The target is a MarR family winged helix-turn-helix transcriptional regulator from Kribbella: MLNEAESRAWRNVAMMLHLVETMLERQVQREAGISHAHYKILVLLGDSPDRTLQLKALAQTLQFSISRISHAVTRLEGLGLVVRSPVPQVGKAFQATVTAAGLDVLRRVAPIQSEAIRQQIFGPLSSGEVELLDRIAVAIVGELAEPERP

The starting design is a 93-residue minibinder: SAAIKAKFKALFALMKAGEISDEELEAELEKAYAEVYGEKGDPEAAYNALVDILDEAAEQLEEKGEDEDDLLYFYQTVVDKLKKLMKKYKALQ

Here is the predicted structure of the unmutated complex.
Amino acid sequence: MLNEAESRAWRNVAMMLHLVETMLERQVQREAGISHAHYKILVLLGDSPDRTLQLKALAQTLQFSISRISHAVTRLEGLGLVVRSPVPQVGKAFQATVTAAGLDVLRRVAPIQSEAIRQQIFGPLSSGEVELLDRIAVAIVGELAEPERP
Amino acid sequence: SAAIKAKFKALFALMKAGEISDEELEAELEKAYAEVYGEKGDPEAAYNALVDILDEAAEQLEEKGEDEDDLLYFYQTVVDKLKKLMKKYKALQ
Repeated sequence: MLNEAESRAWRNVAMMLHLVETMLERQVQREAGISHAHYKILVLLGDSPDRTLQLKALAQTLQFSISRISHAVTRLEGLGLVVRSPVPQVGKAFQATVTAAGLDVLRRVAPIQSEAIRQQIFGPLSSGEVELLDRIAVAIVGELAEPERP
Repeated sequence: SAAIKAKFKALFALMKAGEISDEELEAELEKAYAEVYGEKGDPEAAYNALVDILDEAAEQLEEKGEDEDDLLYFYQTVVDKLKKLMKKYKALQ
């Protein structure tokens, strides 16, 4: 059973998670017409060598199921923002590569999203609070993240 | 749609076992595509409907604990073949 301080903190964390996700989702949808999940895939690909990652690596990094990453990558390919291909000389593995159109989405959305995060999430916080938030987030993510399967 | 989902699961099992050729897989997928195309009348709508059913089948297979590499390979292979069928049927319009 949660104590009084834990109950209050949980209500605030739950509202914060909802509002942050809503803000990020609305922004990406407005600017690019895709989900925030799809946008995160483009970010990972854009930051990768040759703008390419294996689908299994995308799923691992994003903590997505294979079904979810498969659906998202197929959707992004249908929009012309990524291409899928077999991994050369690795049987049965597939990879995704971000297209020029996908990179244009990143260039358009990234500065707007960074500005909103800075103003609306970190703007009300001191530097010490930012550091504490980071430590708190690392601890909780470490408990909740799914381990890699053998 | 339930029948097609069952077909996808059966095709997954055959592919995992190495008991279906690429040509046999293509033939089975074209049967499913043609049926949905006959209902939808649009190549892209048929493709999207089949991908939706594939998503359901893949989710259920994953919930059963099927191997992630096998499932990923199956999904991507089926999508590639369904895209080829969509292009083929667009050319027939």

The site centers on a target helix that presents I66, S67, S70, H71, T74 and E77. Beside it lie the target's L55 and K56 on another helix, R84 and F94 on strands, and K92 in a loop. The binder covers this surface with its third and fourth helices.

All structures and effects on binding described here are computed, not measured. Each variant is compared with the parent sequence, meaning the best design up to that point.

With D80E, on the binder's fourth helix, predicted affinity decreases sharply. D80 forms a salt bridge with target R84, whereas the longer glutamate loses that pairing and sits near the negative charge of target E77. Repulsion probably contributes to the drop.

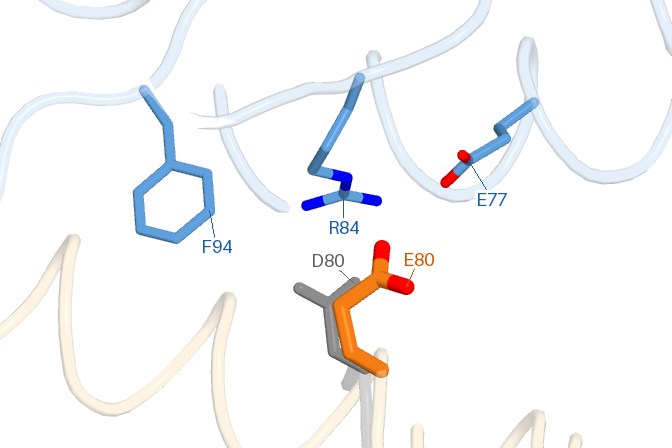
D80E near target E77, R84 and F94, with the old side chain in gray, the new one in orange and target residues in blue. Throughout, dashed lines are the polar contacts of just the one model drawn; some don't hold up in repeat predictions, and the text doesn't count them.

Y73E+T77N, on the same helix, is predicted to diminish binding greatly. In the parent sequence, binder Y73 rests against target K92 and F94, while binder T77 only grazes F94. The variant has no reliable bound structure. Losing the aromatic ring is a plausible cause, but the two substitutions cannot be separated.

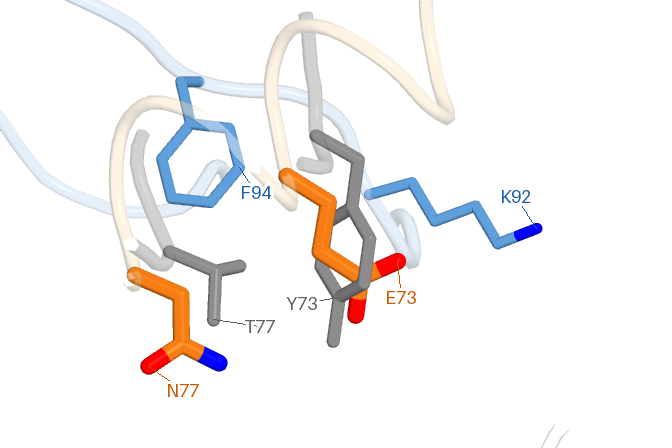
Y73E+T77N with target K92 and F94.

For Y75N+D80E, the predicted effect is strongly negative. The pair removes a fourth-helix tyrosine that lies against target S70, and the binder can no longer be placed with confidence. Since D80E is damaging alone, this says little about Y75N.

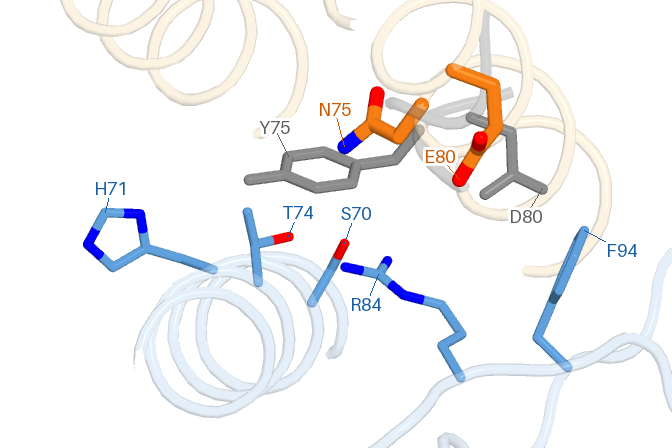
Y75N+D80E with target S70, H71, T74, R84 and F94.

E68R sends computed binding down steeply. Binder E68, early in the fourth helix, touches target I66, and the arginine variant finds no convincing placement. A positive charge may be unwelcome on a target surface that already carries several.

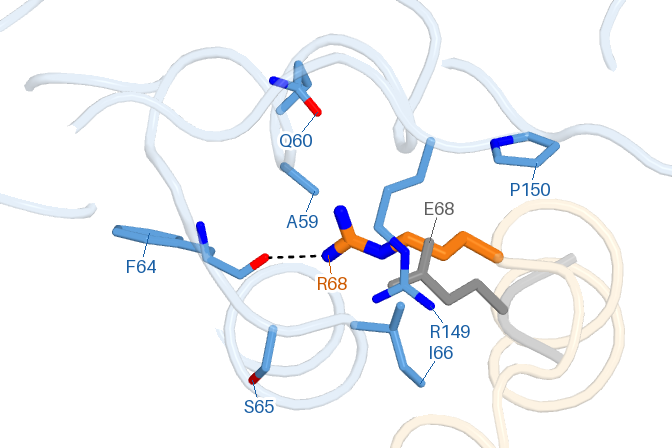
E68R with nearby target residues, including S65, I66 and R149.

With Q76I, the modelled interface deteriorates badly. From the middle of the fourth helix, Q76 contacts target L55 and F94 and hydrogen bonds to target R84. Isoleucine fits against R84 and F94 but cannot supply the hydrogen bond, which suggests that the polar tip of glutamine matters.

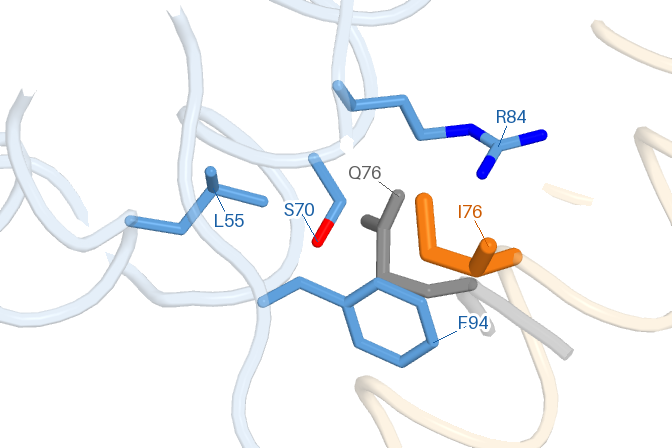
Q76I among target L55, S70, R84 and F94.

D80I is predicted to boost binding. The binder trades its salt bridge with target R84 for nonpolar contact with target F94. In addition, binder Q76 now packs against R84, and binder K83 is no longer close to that arginine's like charge. Covering the aromatic ring, together with these adjustments, seems to be worth more than the ion pair. D80I joins the parent sequence.

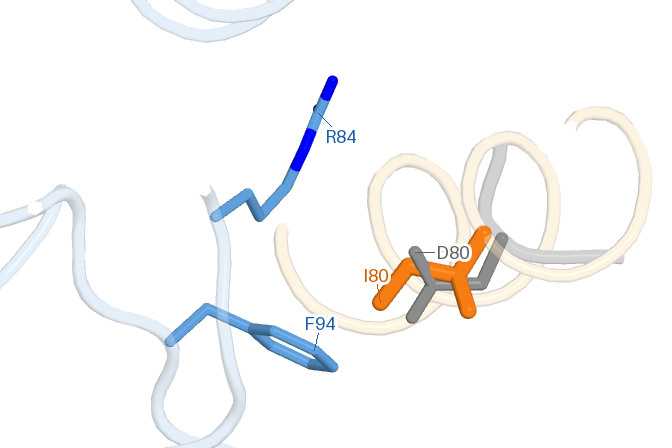
D80I beside target R84 and F94.

On this background, Q76L produces a large decrease in predicted affinity. In the parent sequence, binder Q76 now hydrogen bonds to both S70 and R84 of the target. Leucine is similar in size but can make neither bond, a likely reason why no dependable complex emerges.

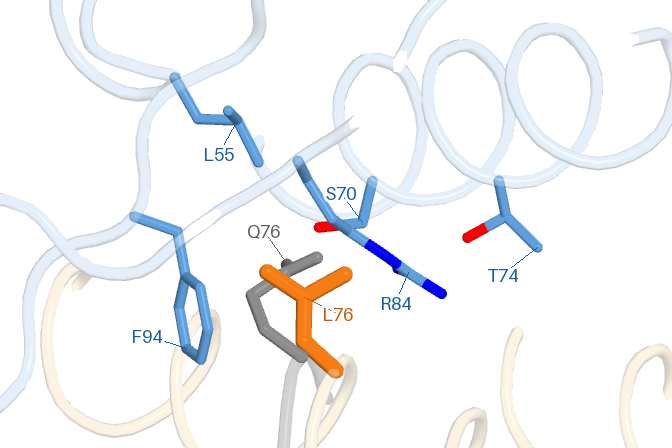
Q76L with target L55, S70, T74, R84 and F94.

E62A+Y75F has a strongly negative predicted effect. E62, on the binder's third helix, hydrogen bonds to the backbone of target I66 and S67 and to the S67 side chain. Alanine can do none of this, while phenylalanine keeps the ring at binder position 75 but drops its hydroxyl. The binding geometry becomes uncertain, and although E62A looks the more disruptive, neither substitution is tested alone.

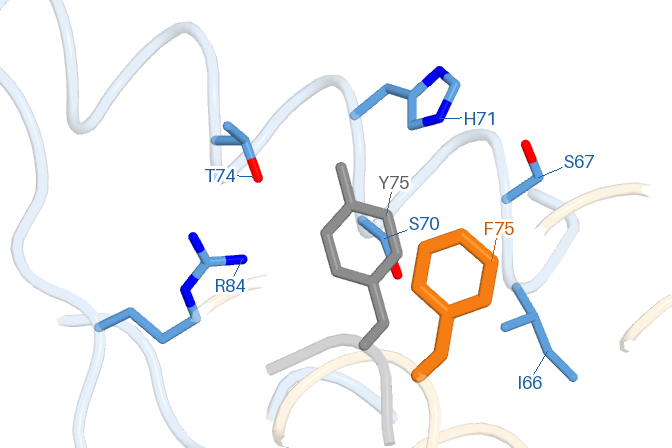
Y75F with surrounding target residues, including S67, S70, H71 and T74.

With E62W, computed binding goes down by a wide margin. Tryptophan still touches target I66, but the glutamate's hydrogen bonds vanish, as does the distant salt bridge from binder K83 to target E77. A carboxylate suits the exposed backbone NH groups at the start of a helix, and bulk is apparently a poor replacement for that cap.

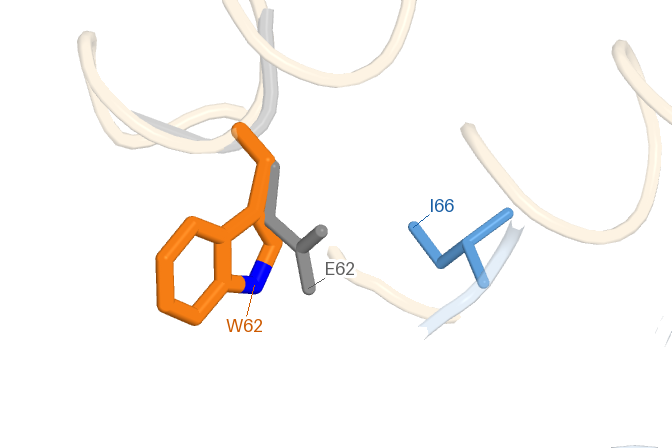
E62W beside target I66, with the old binder laid onto the new pose.

Q76V is predicted to diminish binding severely, and it leaves the binder's position unresolved. Valine is short, branched and nonpolar, so it cannot reproduce the glutamine's hydrogen bonds to target S70 and R84. The same shortcoming could explain the isoleucine and leucine results.

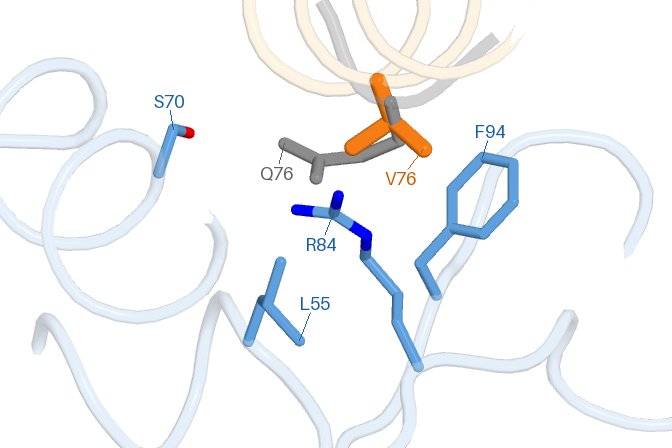
Q76V with target L55, S70, R84 and F94.

After D69H, on the fourth helix, the modelled interface deteriorates markedly. The aspartate's salt bridge with target K56 is gone, and histidine instead leans on target K92 and hydrogen bonds to its backbone. These new contacts do not appear to repay the lost charge pairing.

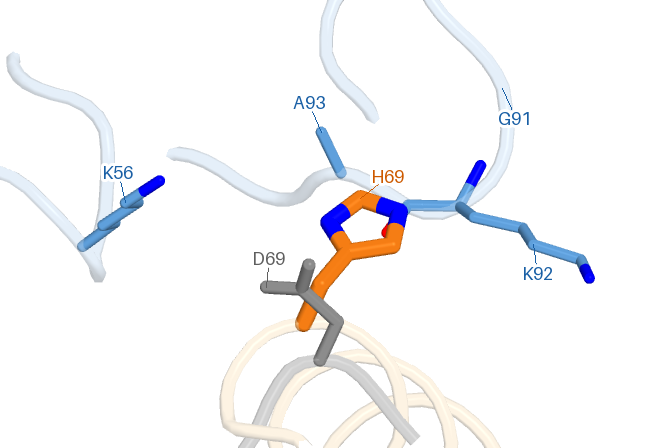
D69H near target K56, G91, K92 and A93.

With N48W+L61M, both on the third helix, predicted affinity increases. Binder N48 has no lasting contact with the target, but tryptophan spreads across target T74, R75 and G78, where the glycine's lack of a side chain may leave room for a broad ring. Binder D52 also gains a salt bridge with target R75, while binder D55 loses its hydrogen bond to target H71. Position 61 makes no consistent contact before or after, so W48 is the likelier contributor, though this is not isolated. Both substitutions enter the parent sequence.

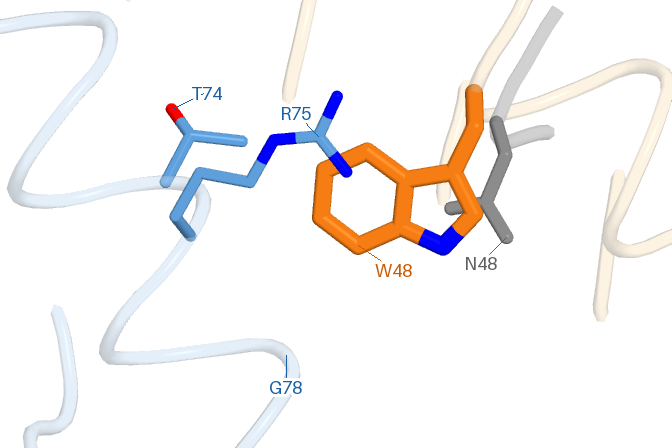
N48W with target T74, R75 and G78.

For Q76F, the predicted effect is large and negative. The ring touches target L55, S70, V73, R84 and F94, yet the hydrogen bonds to S70 and R84 are lost, and binder V51 loses contact with target T74. Even extensive packing seems unable to replace the amide here.

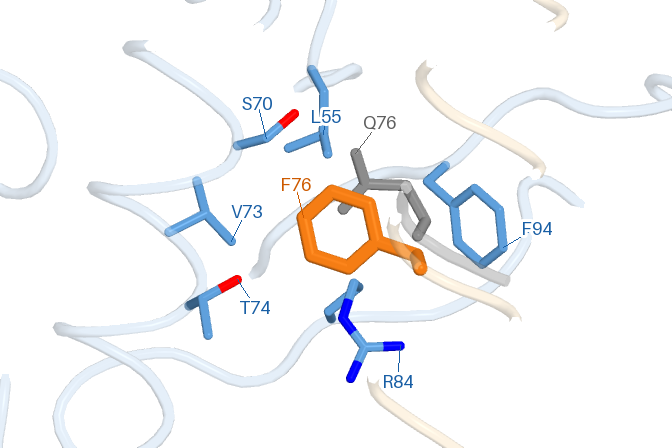
Q76F among target L55, S70, V73, T74, R84 and F94.

E62R drives computed binding far down, with no trustworthy arrangement of the two proteins. Arginine cannot accept hydrogen bonds from the backbone of target I66 and S67 as glutamate does. Its charge is also probably a poor match for the partially positive start of that helix.

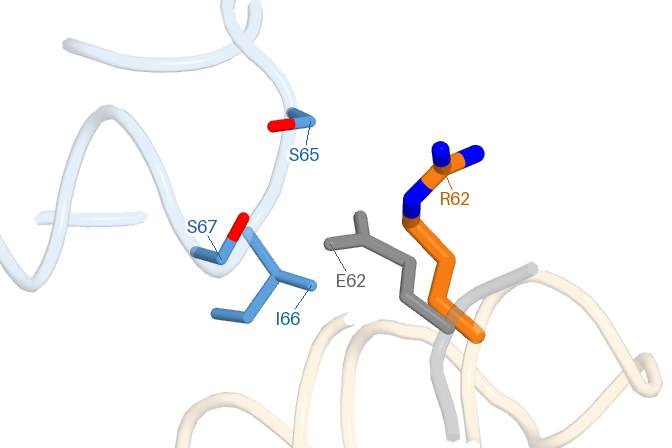
E62R with target S65, I66 and S67.

E68V leaves predicted affinity about the same. Valine keeps the contact with target I66, although binder E62 loses a hydrogen bond to target S67. Position 68 of the binder therefore seems not to require a negative charge, even though arginine fares poorly there. The parent sequence keeps E68.

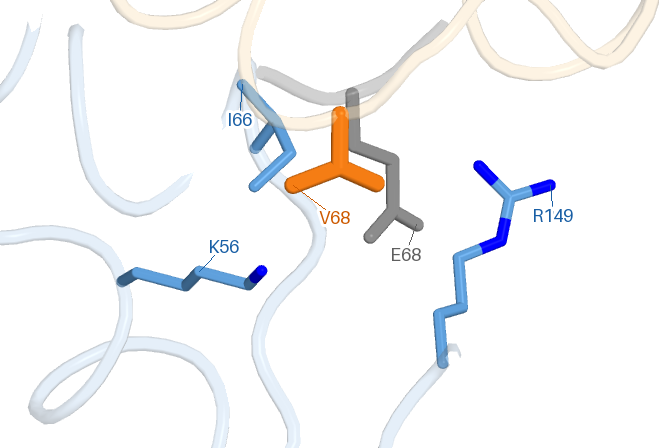
E68V near target K56, I66 and R149.

Y75Q+V79Q, on the fourth helix, is predicted to diminish binding drastically. In the parent sequence, binder Y75 sits against target S70 and binder V79 against target R84. With glutamine at both positions, no clear binding mode remains. Flexible polar side chains may pack less well than the ring and the valine, but the share of each substitution is unknown.

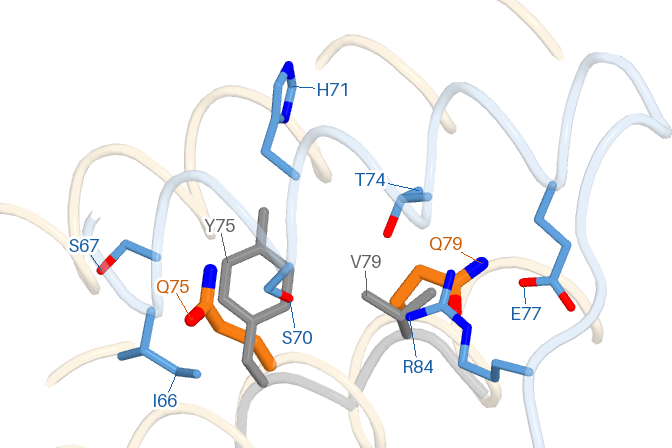
Y75Q+V79Q with target residues including S70, H71, T74 and R84.

With D55Y, on the third helix, the modelled interface improves. The aspartate touches only target H71, whereas tyrosine lies along target S67, R68 and H71. The backbone of binder A58 and E59 also gains hydrogen bonds to target S67, though binder L72 loses contact with target L55. The ring plausibly seats the binder more snugly on the central target helix, and D55Y is carried forward.

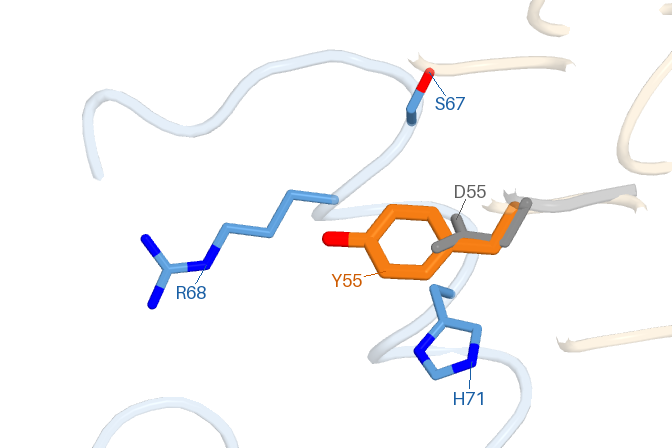
D55Y beside target S67, R68 and H71.

For Y55S+Y75Q, predicted affinity decreases steeply. Serine keeps only the contact with target H71. Glutamine touches target S67 and S70 and hydrogen bonds to the S67 backbone, but gives up the contact that binder Y75 has with H71. Elsewhere, binder E59 loses its backbone hydrogen bond to target S67, binder Y73 parts from target F94, and binder Q76 from target L55. Removing both rings appears to loosen the wider interface, and the parent sequence stays as it is.

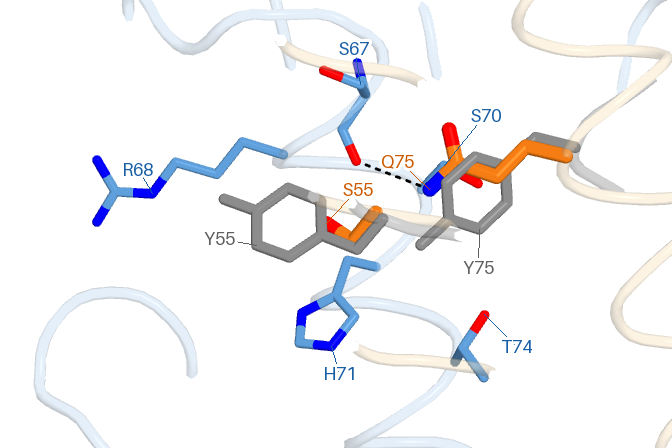
Y55S+Y75Q with target S67, R68, S70, H71 and T74.

The best design overall carries N48W+D55Y+L61M+D80I and is predicted to bind far better than the starting design, with a confidently modelled interface. Its sequence is: SAAIKAKFKALFALMKAGEISDEELEAELEKAYAEVYGEKGDPEAAYWALVDILYEAAEQMEEKGEDEDDLLYFYQTVVIKLKKLMKKYKALQ

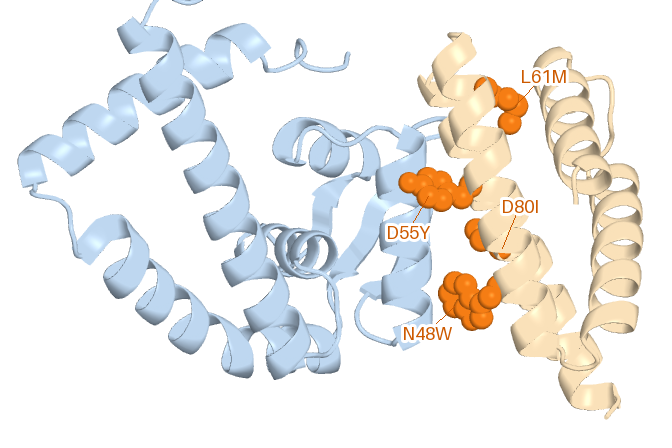
The whole final complex, with the target in pale blue, the binder in pale orange and the side chains that differ from the start as orange spheres.

Against this target, the predictions favor a binder that keeps a few polar anchors and adds aromatic or nonpolar packing around them. The anchors are a glutamate at binder position 62 to cap the target helix at I66 and S67, a glutamine at 76 to hydrogen bond to target S70 and R84, and an aspartate at 69 to pair with target K56. For packing, they favor tyrosine at 55 along target S67, R68 and H71, isoleucine at 80 against target F94, and probably tryptophan at 48 over target T74, R75 and G78, though it is tested only alongside L61M. Binder Y73, Y75 and V79 also look worth keeping, on the weaker evidence of paired substitutions.

The predictions argue against trading the hydrogen bonds of binder E62 or Q76 for hydrophobic bulk, against arginine at 62 or 68, and against glutamate at 80, where it approaches target E77. Salt bridges need judging one at a time: computed binding goes down when histidine replaces the bridging aspartate at binder position 69, yet goes up when isoleucine replaces the one at 80.